# Mutating a nanobody against bacterioferritin

The surface this nanobody covers on bacterioferritin, a bacterial iron-storage protein, is built from helices and an adjoining loop, and it mixes hydrophobic side chains with charged ones. All structures and outcomes here are computed predictions, not measurements.

Target sequence: MSTIKVSAQLLDLLNKAIAREIQVTIQYMWQHVQWSGVKGFAVQDELKKIAITEMKHAEAIAERLFYLGGTPTTKPEPIFVGETLKEMIAQDTKDEEGAVKLYRQIIDIARKEGDETTNRLFRQILQDEEDHHDTFTSLLEEI

Starting nanobody: EVQLVESGGGLVQAGGSLRLSCVASGITESMPYMAWYRQPPGNERDWVATIMKRFIFYADSVKGRFTVSRDNAKNTLYLQMNSLEPEDTATYYCWDFLNAIWGQGTLVTVSS

Computed backbone of the complex, before any changes:
């Protein structure tokens, strides 16, 4: 019943993180499905792998928010599937850049508020997002 | 191999209710990450709802009218649709995230 106290700002940022994770989960998996008929396209496997990772992020953040007494959002951020490979990967790169910025903010605020568990969770998630950004940036250079 | 089969669609008058089922076969575990999508006639497939273990997320257009539930003993995901409107007319699909598979769909027609 009793949990640590955290700011409304931190709770709101956790919900923004959930909304973004749900967005990219749906977005990347939809892009994967769109490319599943193109033989030899390595991008489709990467999109599936990353989408599953983002889904696990969304769940982990929602569990944390629930523990802190917040209510997880039911709305994703806007989903953009794209029509060309270049368009898809460019948007995905941008979405990862946004996540890196947001998660660095959450890490800093959680530290300042003494929320060590949220801080640790988001440091682990941030590592994944930087790996995703590197993957998408590299793919974009080759297409 | 995992297969998903939707059922429960049909013709219903506006304001009515339907309950859709999605039964998974070839799996002996719970289905932790699943979704409902719908495809209105002549349109693209739209997201309806996602279940992630105990957390459930809904599109704005269905929030408050549609409810997702699950029966793990039967490996079945449900979509309870209340207060149906003609705009809800679509083929409804369930989706399993981990296996990246769709069911065959079940048609819902809401008449005015």
């Amino acid at each position: 019943m009793s949990t640590i106290k955290v700011s409304a700002q931190l709770l709101d940022l956790l919900n923004k993180a959930i909304a973004r994770e749900i967005q990219v989960t749906i977005q990347y998996m939809w892009q994967h499905v769109q490319w599943s008929g193109v033989k030899g396209f390595a991008v489709q496997d990467e999109l599936k792998k990353i989408a599953i990772t983002e889904m696990k992020h969304a769940e982990a953040i929602a569990e944390r928010l629930f523990y802190l007494g917040g209510t997880p959002t039911t709305k994703p951020e806007p989903i953009f599937v794209g029509e060309t490979l270049k368009e898809m990967i460019a948007q995905d790169t941008k979405d990862e850049e946004g996540a890196v910025k947001l998660y660095r903010q959450i890490i800093d605020i959680a530290r300042k508020e003494g929320d060590e568990t949220t801080n640790r969770l988001f440091r682990q998630i941030l590592q994944d997002e930087e790996d995703h950004h590197d993957t998408f940036t590299s793919l974009l250079e080759e297409i | 191999e995992v297969q998903l089969v939707e059922s429960g669609g049909g013709l219903v008058q506006a304001g009515g209710s339907l309950r859709l089922s999605c039964v998974a076969s070839g799996i002996t575990e719970s289905m932790p990450y699943m979704a409902w999508y719908r495809q209105p006639p002549g349109n693209e497939r739209d997201w309806v709802a996602t279940i992630m273990k105990r957390f459930i997320f809904y599109a704005d257009s269905v929030k408050g009218r549609f409810t997702v539930s699950r029966d793990n003993a039967k490996n079945t995901l449900y979509l309870q649709m209340n207060s149906l409107e003609p705009e809800d007319t679509a083929t409804y699909y369930c989706w399993d995230f981990l296996n990246a598979i769709w069911g065959q769909g079940t048609l819902v027609t809401v008449s005015s």

Residues are numbered sequentially along each chain, not by an antibody scheme. Mutations are always in the nanobody, and each mutant is compared with the baseline, the best design so far. The first baseline is the starting nanobody, which the model cannot place reliably on the target.

## F57→Y + L98→E

What comes of adding a hydroxyl in CDR2 and an acid in CDR3? The mutant is predicted to bind more tightly and becomes the baseline. It now has a defined position, with Y57 against target I22 and T74, and E98 just grazing target K56. The opposite charges may help, but neither mutation can be credited alone.

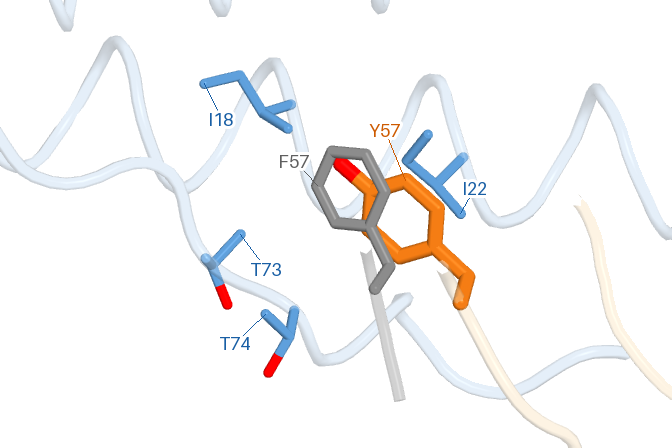
F57→Y near target I18, I22 and T74, with the old side chain gray, the new one orange and target residues blue. These views use one predicted model apiece and draw its polar contacts as dashes; a bond that most other predictions lack is treated as absent in the text.

## M52→F + F97→V

How does the design fare with a ring added in CDR2 and one removed in CDR3? It is predicted to bind far more weakly, with no reliable placement. In the baseline, M52 lies against target I22 and M55, while F97 covers target T25, M29 and M55. A rigid ring may fit poorly where flexible methionine sits.

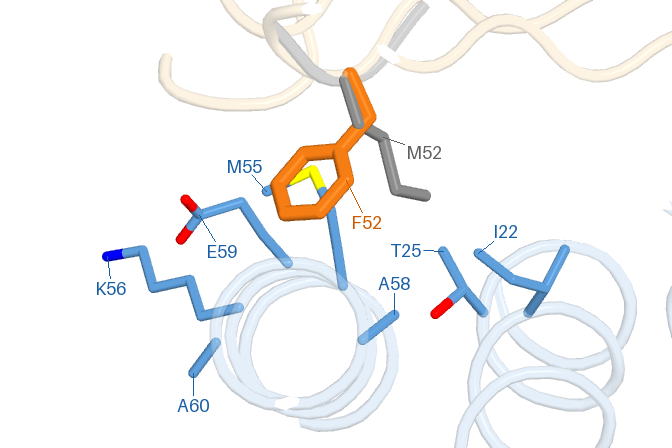
M52→F laid onto the baseline pose, near target I22, T25 and M55.

## Y33→F + Y57→L

What happens when tyrosines in CDR1 and CDR2 turn nonpolar? Much weaker binding is predicted, and the binding mode becomes uncertain. Baseline Y33 rests on target M55 and E59, and phenylalanine lacks a hydroxyl to offer that acid. Leucine also reshapes the contact with target I22 and T74, so either could be responsible.

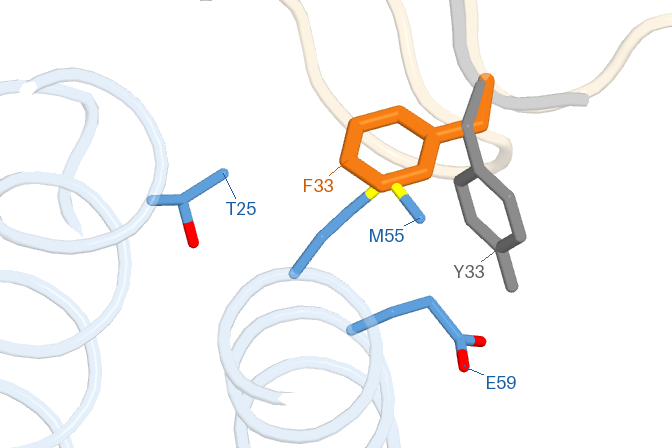
Y33→F laid onto the baseline pose, near target T25, M55 and E59.

## Y33→K + F97→L

What do lysine and leucine do in place of these rings? This mutant is predicted to bind far more weakly and cannot be placed with confidence. Lysine could in principle pair with target E59, but both rings that lie against target M55 are gone.

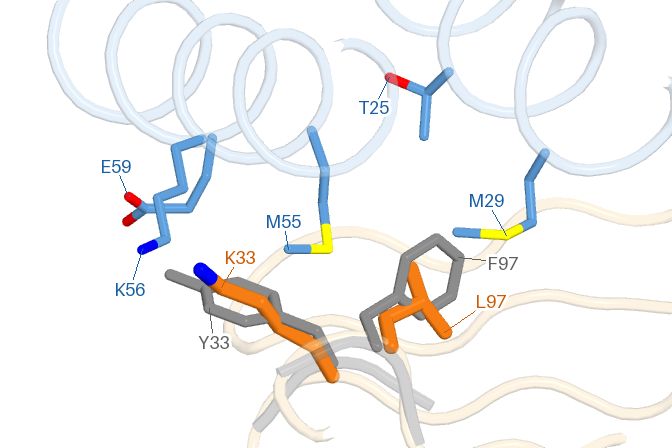
Y33→K + F97→L laid onto the baseline pose, near target M29, M55 and E59.

## Y33→I + F97→N

And with isoleucine and asparagine at the same positions? Predicted binding is again far weaker, without a dependable pose. Isoleucine cannot hydrogen-bond to target E59, and polar asparagine seems a poor match for target M29 and M55.

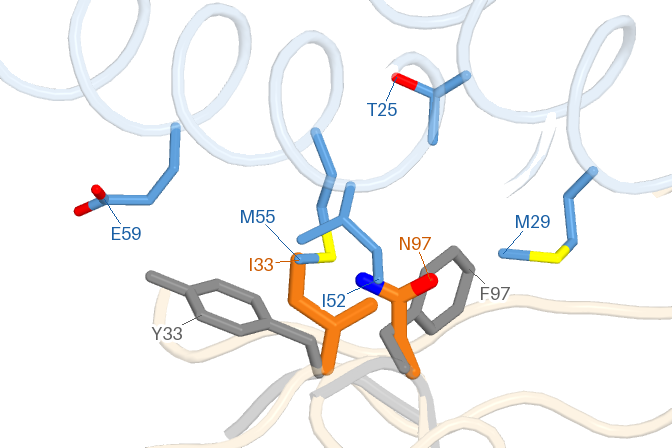
Y33→I + F97→N laid onto the baseline pose, near target M29, M55 and E59.

## Y57→V + F97→V + N99→R

What follows from two valines and a CDR3 arginine? The mutant is predicted to bind far more tightly and takes over as the baseline. V57 keeps target I22 and trades T74 for I26 and P76, a hydrophobic setting that suits valine. V97 retains only target M55, and position 99 has no lasting contact before or after.

Elsewhere, nanobody F55 reaches target I18 and Y37 meets target V33, while R45 and D46 leave target V33 and W30. Nanobody K53 exchanges its salt bridge to target E59 for a backbone hydrogen bond. Smaller side chains may let the nanobody settle differently, though no single mutation is isolated. Since V97 is tolerated here, M52→F becomes the likelier culprit in their earlier pairing.

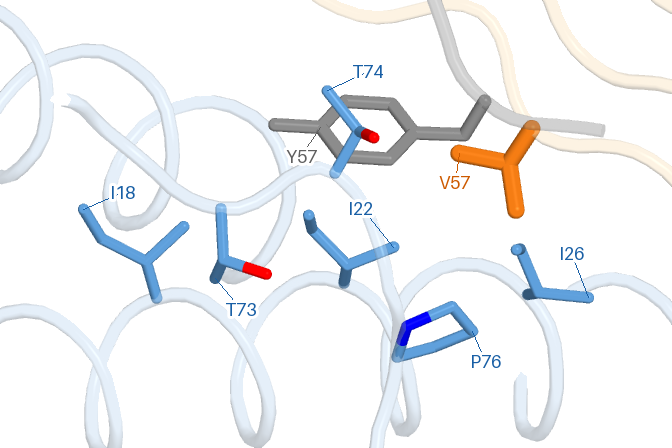
Y57→V near target I22, I26, T74 and P76.

## K53→R + R54→G

How do arginine and glycine fare side by side in CDR2? They are predicted to make binding far weaker, leaving no trustworthy pose. Baseline K53 engages target E59, and R54 lies against target E63. Glycine removes that second side chain and may loosen the loop.

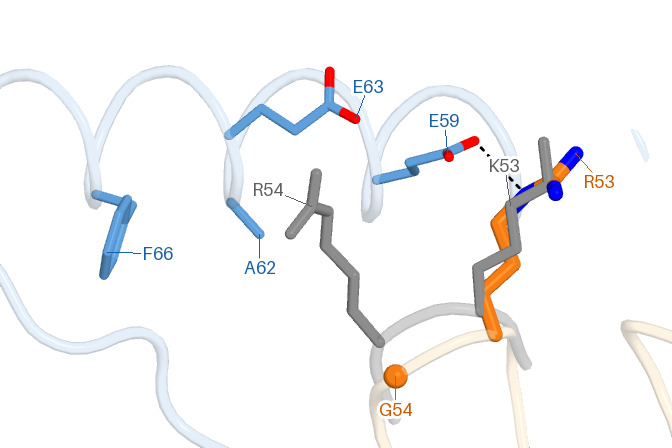
K53→R + R54→G near target E59, E63 and F66.

## K53→R + R54→Y

What if position 54 takes tyrosine instead? This mutant is predicted to bind more tightly and is the new baseline. R53 keeps the backbone hydrogen bond and packing with target E59 and adds a salt bridge. Where R54 met only target E63, Y54 spreads across E59, E63 and F66 and hydrogen-bonds to E63. The previous mutant also has R53, so the gap between the two comes from tyrosine versus glycine.

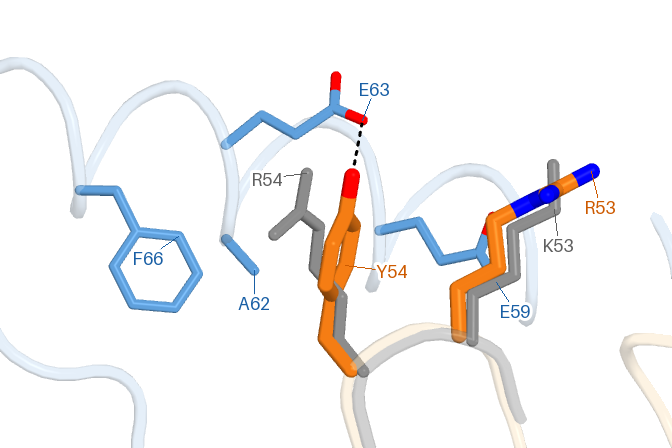
K53→R + R54→Y near target E59, A62, E63 and F66.

## M52→L + W95→I

What is the effect of branched aliphatic residues in CDR2 and CDR3? The design is predicted to bind more weakly. L52 keeps target M55 but loses I22, and I95 has no steady partner, whereas W95 lies on target M29 and H32. Nanobody T50 gains target I26, but V57 loses target I22 and V97 loses target M55. The shorter side chains probably leave the surface less well covered.

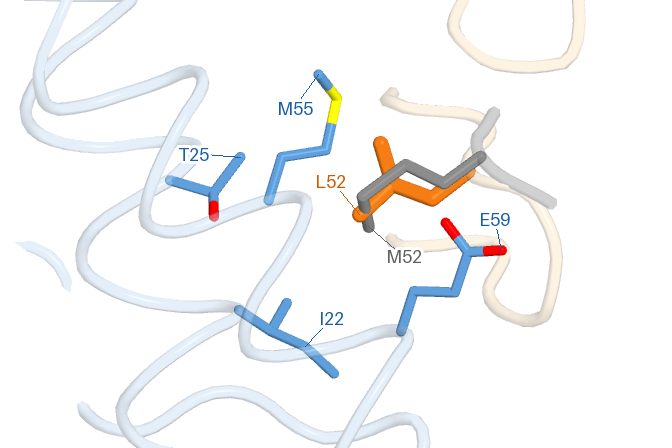
M52→L near target I22, T25 and M55.

## V57→Y + W95→H

What does tyrosine at 57 do alongside histidine at 95? The mutant is predicted to bind much more weakly, and its placement is unresolved. Tyrosine may crowd the spot V57 fills among target I22, I26 and P76, while histidine offers target M29 and H32 less surface than tryptophan.

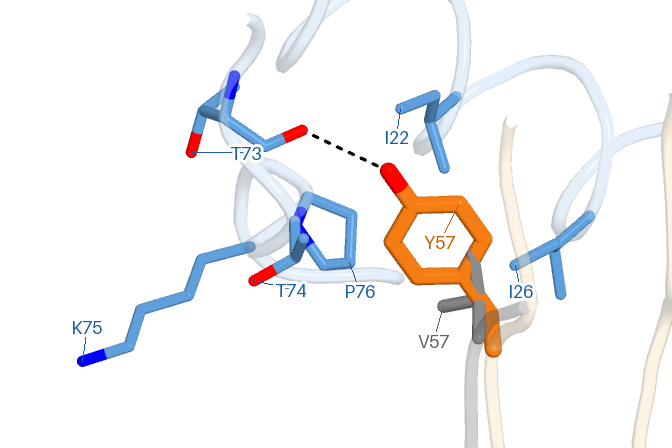
V57→Y near target I22, I26, T74 and P76.

## Y33→F + Y54→R + W95→Q

What results from changing an aromatic residue in each CDR? Far weaker binding is predicted, with no credible pose. In this baseline, Y33 hydrogen-bonds to target E59 and Y54 to target E63. The mutations remove both hydroxyls, along with the tryptophan on target M29 and H32, so their effects cannot be separated.

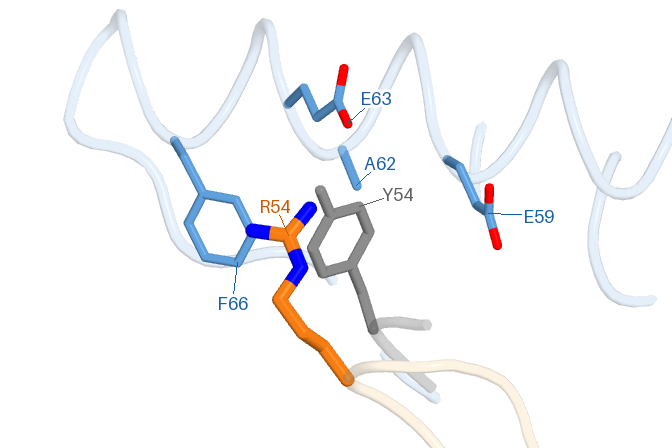
Y54→R laid onto the baseline pose, near target E59, E63 and F66.

## Y33→R + I56→Q

How do arginine in CDR1 and glutamine in CDR2 compare with the baseline? The pair is predicted to bind far more weakly and yields no clear placement. Nanobody I56 only brushes target T74, so suspicion falls on losing the Y33 ring on target M55 and its hydrogen bond to E59.

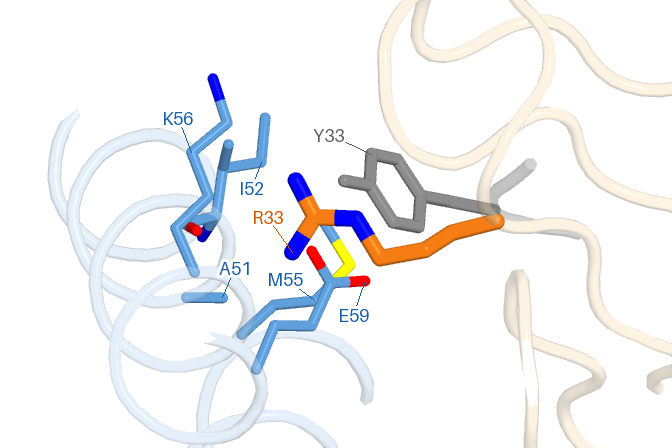
Y33→R laid onto the baseline pose, near target M55, K56 and E59.

## Y33→D + M52→R

What happens when both positions become charged? Binding is predicted to be much weaker, and the model finds no firm pose. Aspartate would face the like charge of target E59, and arginine would bring a charge to the hydrophobic target I22 and M55.

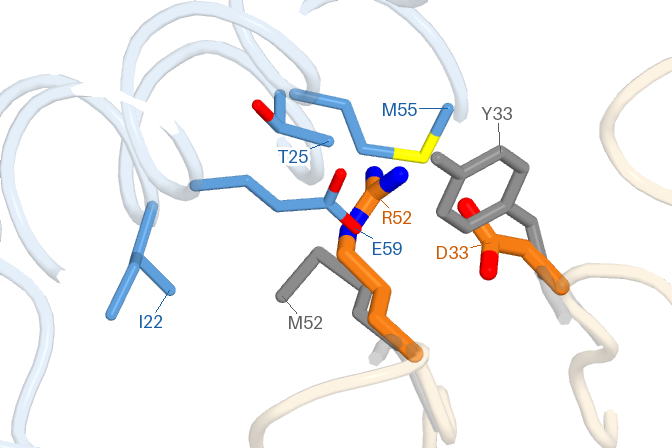
Y33→D + M52→R laid onto the baseline pose, near target I22, M55 and E59.

## Y33→A + E98→M

And with alanine at 33 and methionine at 98? This mutant too is predicted to bind far more weakly, with its position in doubt. Alanine gives up tyrosine's packing and hydrogen bond, and methionine cannot make the salt bridge that baseline E98 forms with target K56.

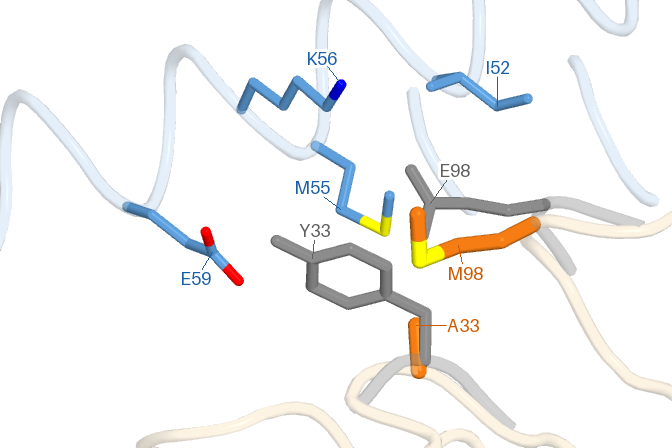
Y33→A + E98→M laid onto the baseline pose, near target M55, K56 and E59.

## T50→V + Y54→W

What do two more hydrophobic CDR2 residues bring? The mutant is predicted to bind far more weakly, although it keeps a defined pose. T50 only skims target I26, whereas V50 packs against I26 and M29, and nanobody V97 also gains target M29. W54 still touches target E59 and E63 but loses F66 and the hydrogen bond to E63, which may outweigh the added packing.

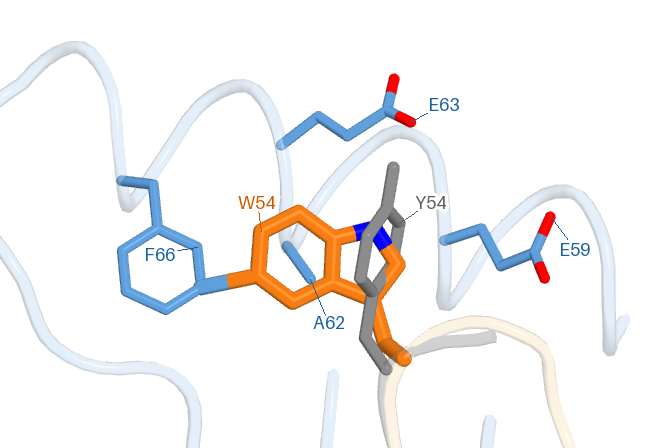
Y54→W near target E59, E63 and F66.

## The best design and what the target wants

The best design carries K53→R + R54→Y + F57→V + F97→V + L98→E + N99→R. It has a confidently modelled interface and is predicted to bind far more tightly than the start.

Final sequence: EVQLVESGGGLVQAGGSLRLSCVASGITESMPYMAWYRQPPGNERDWVATIMRYFIVYADSVKGRFTVSRDNAKNTLYLQMNSLEPEDTATYYCWDVERAIWGQGTLVTVSS

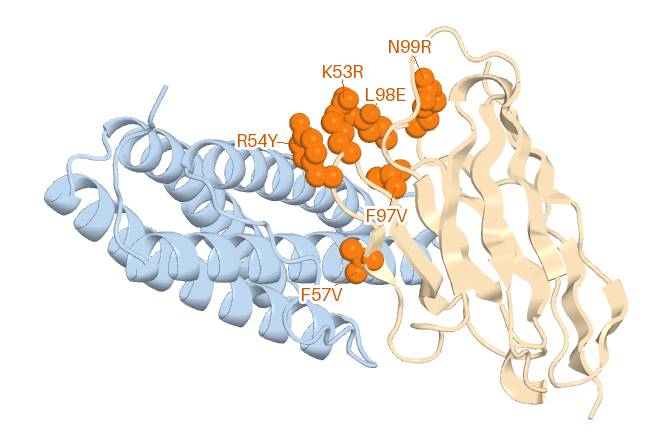
The final complex, with the target pale blue, the nanobody pale orange and side chains that differ from the start as orange spheres.

The predictions favor well-fitted hydrophobic side chains over the target's nonpolar patch: flexible M52 on target I22 and M55, compact V57 on target I22, I26 and P76, V97 on target M55, and broad W95 on target M29 and H32. Never mutated, nanobody F55 covers target I18, I22, A58 and A62, while framework Y37, R45, D46, W47 and W102 gather around target W30 and V33.

At the charged positions, the predictions favor complementary partners: R53 for target E59, E98 for target K56, and tyrosines at 33 and 54, which both pack and hydrogen-bond to target E59 and E63, respectively.

They disfavor replacing Y33, M52 or W95, putting glycine or tryptophan at 54, and returning to a bulky ring at 57. Because every mutant combines mutations, these preferences are inferences, and most are not isolated single-residue effects.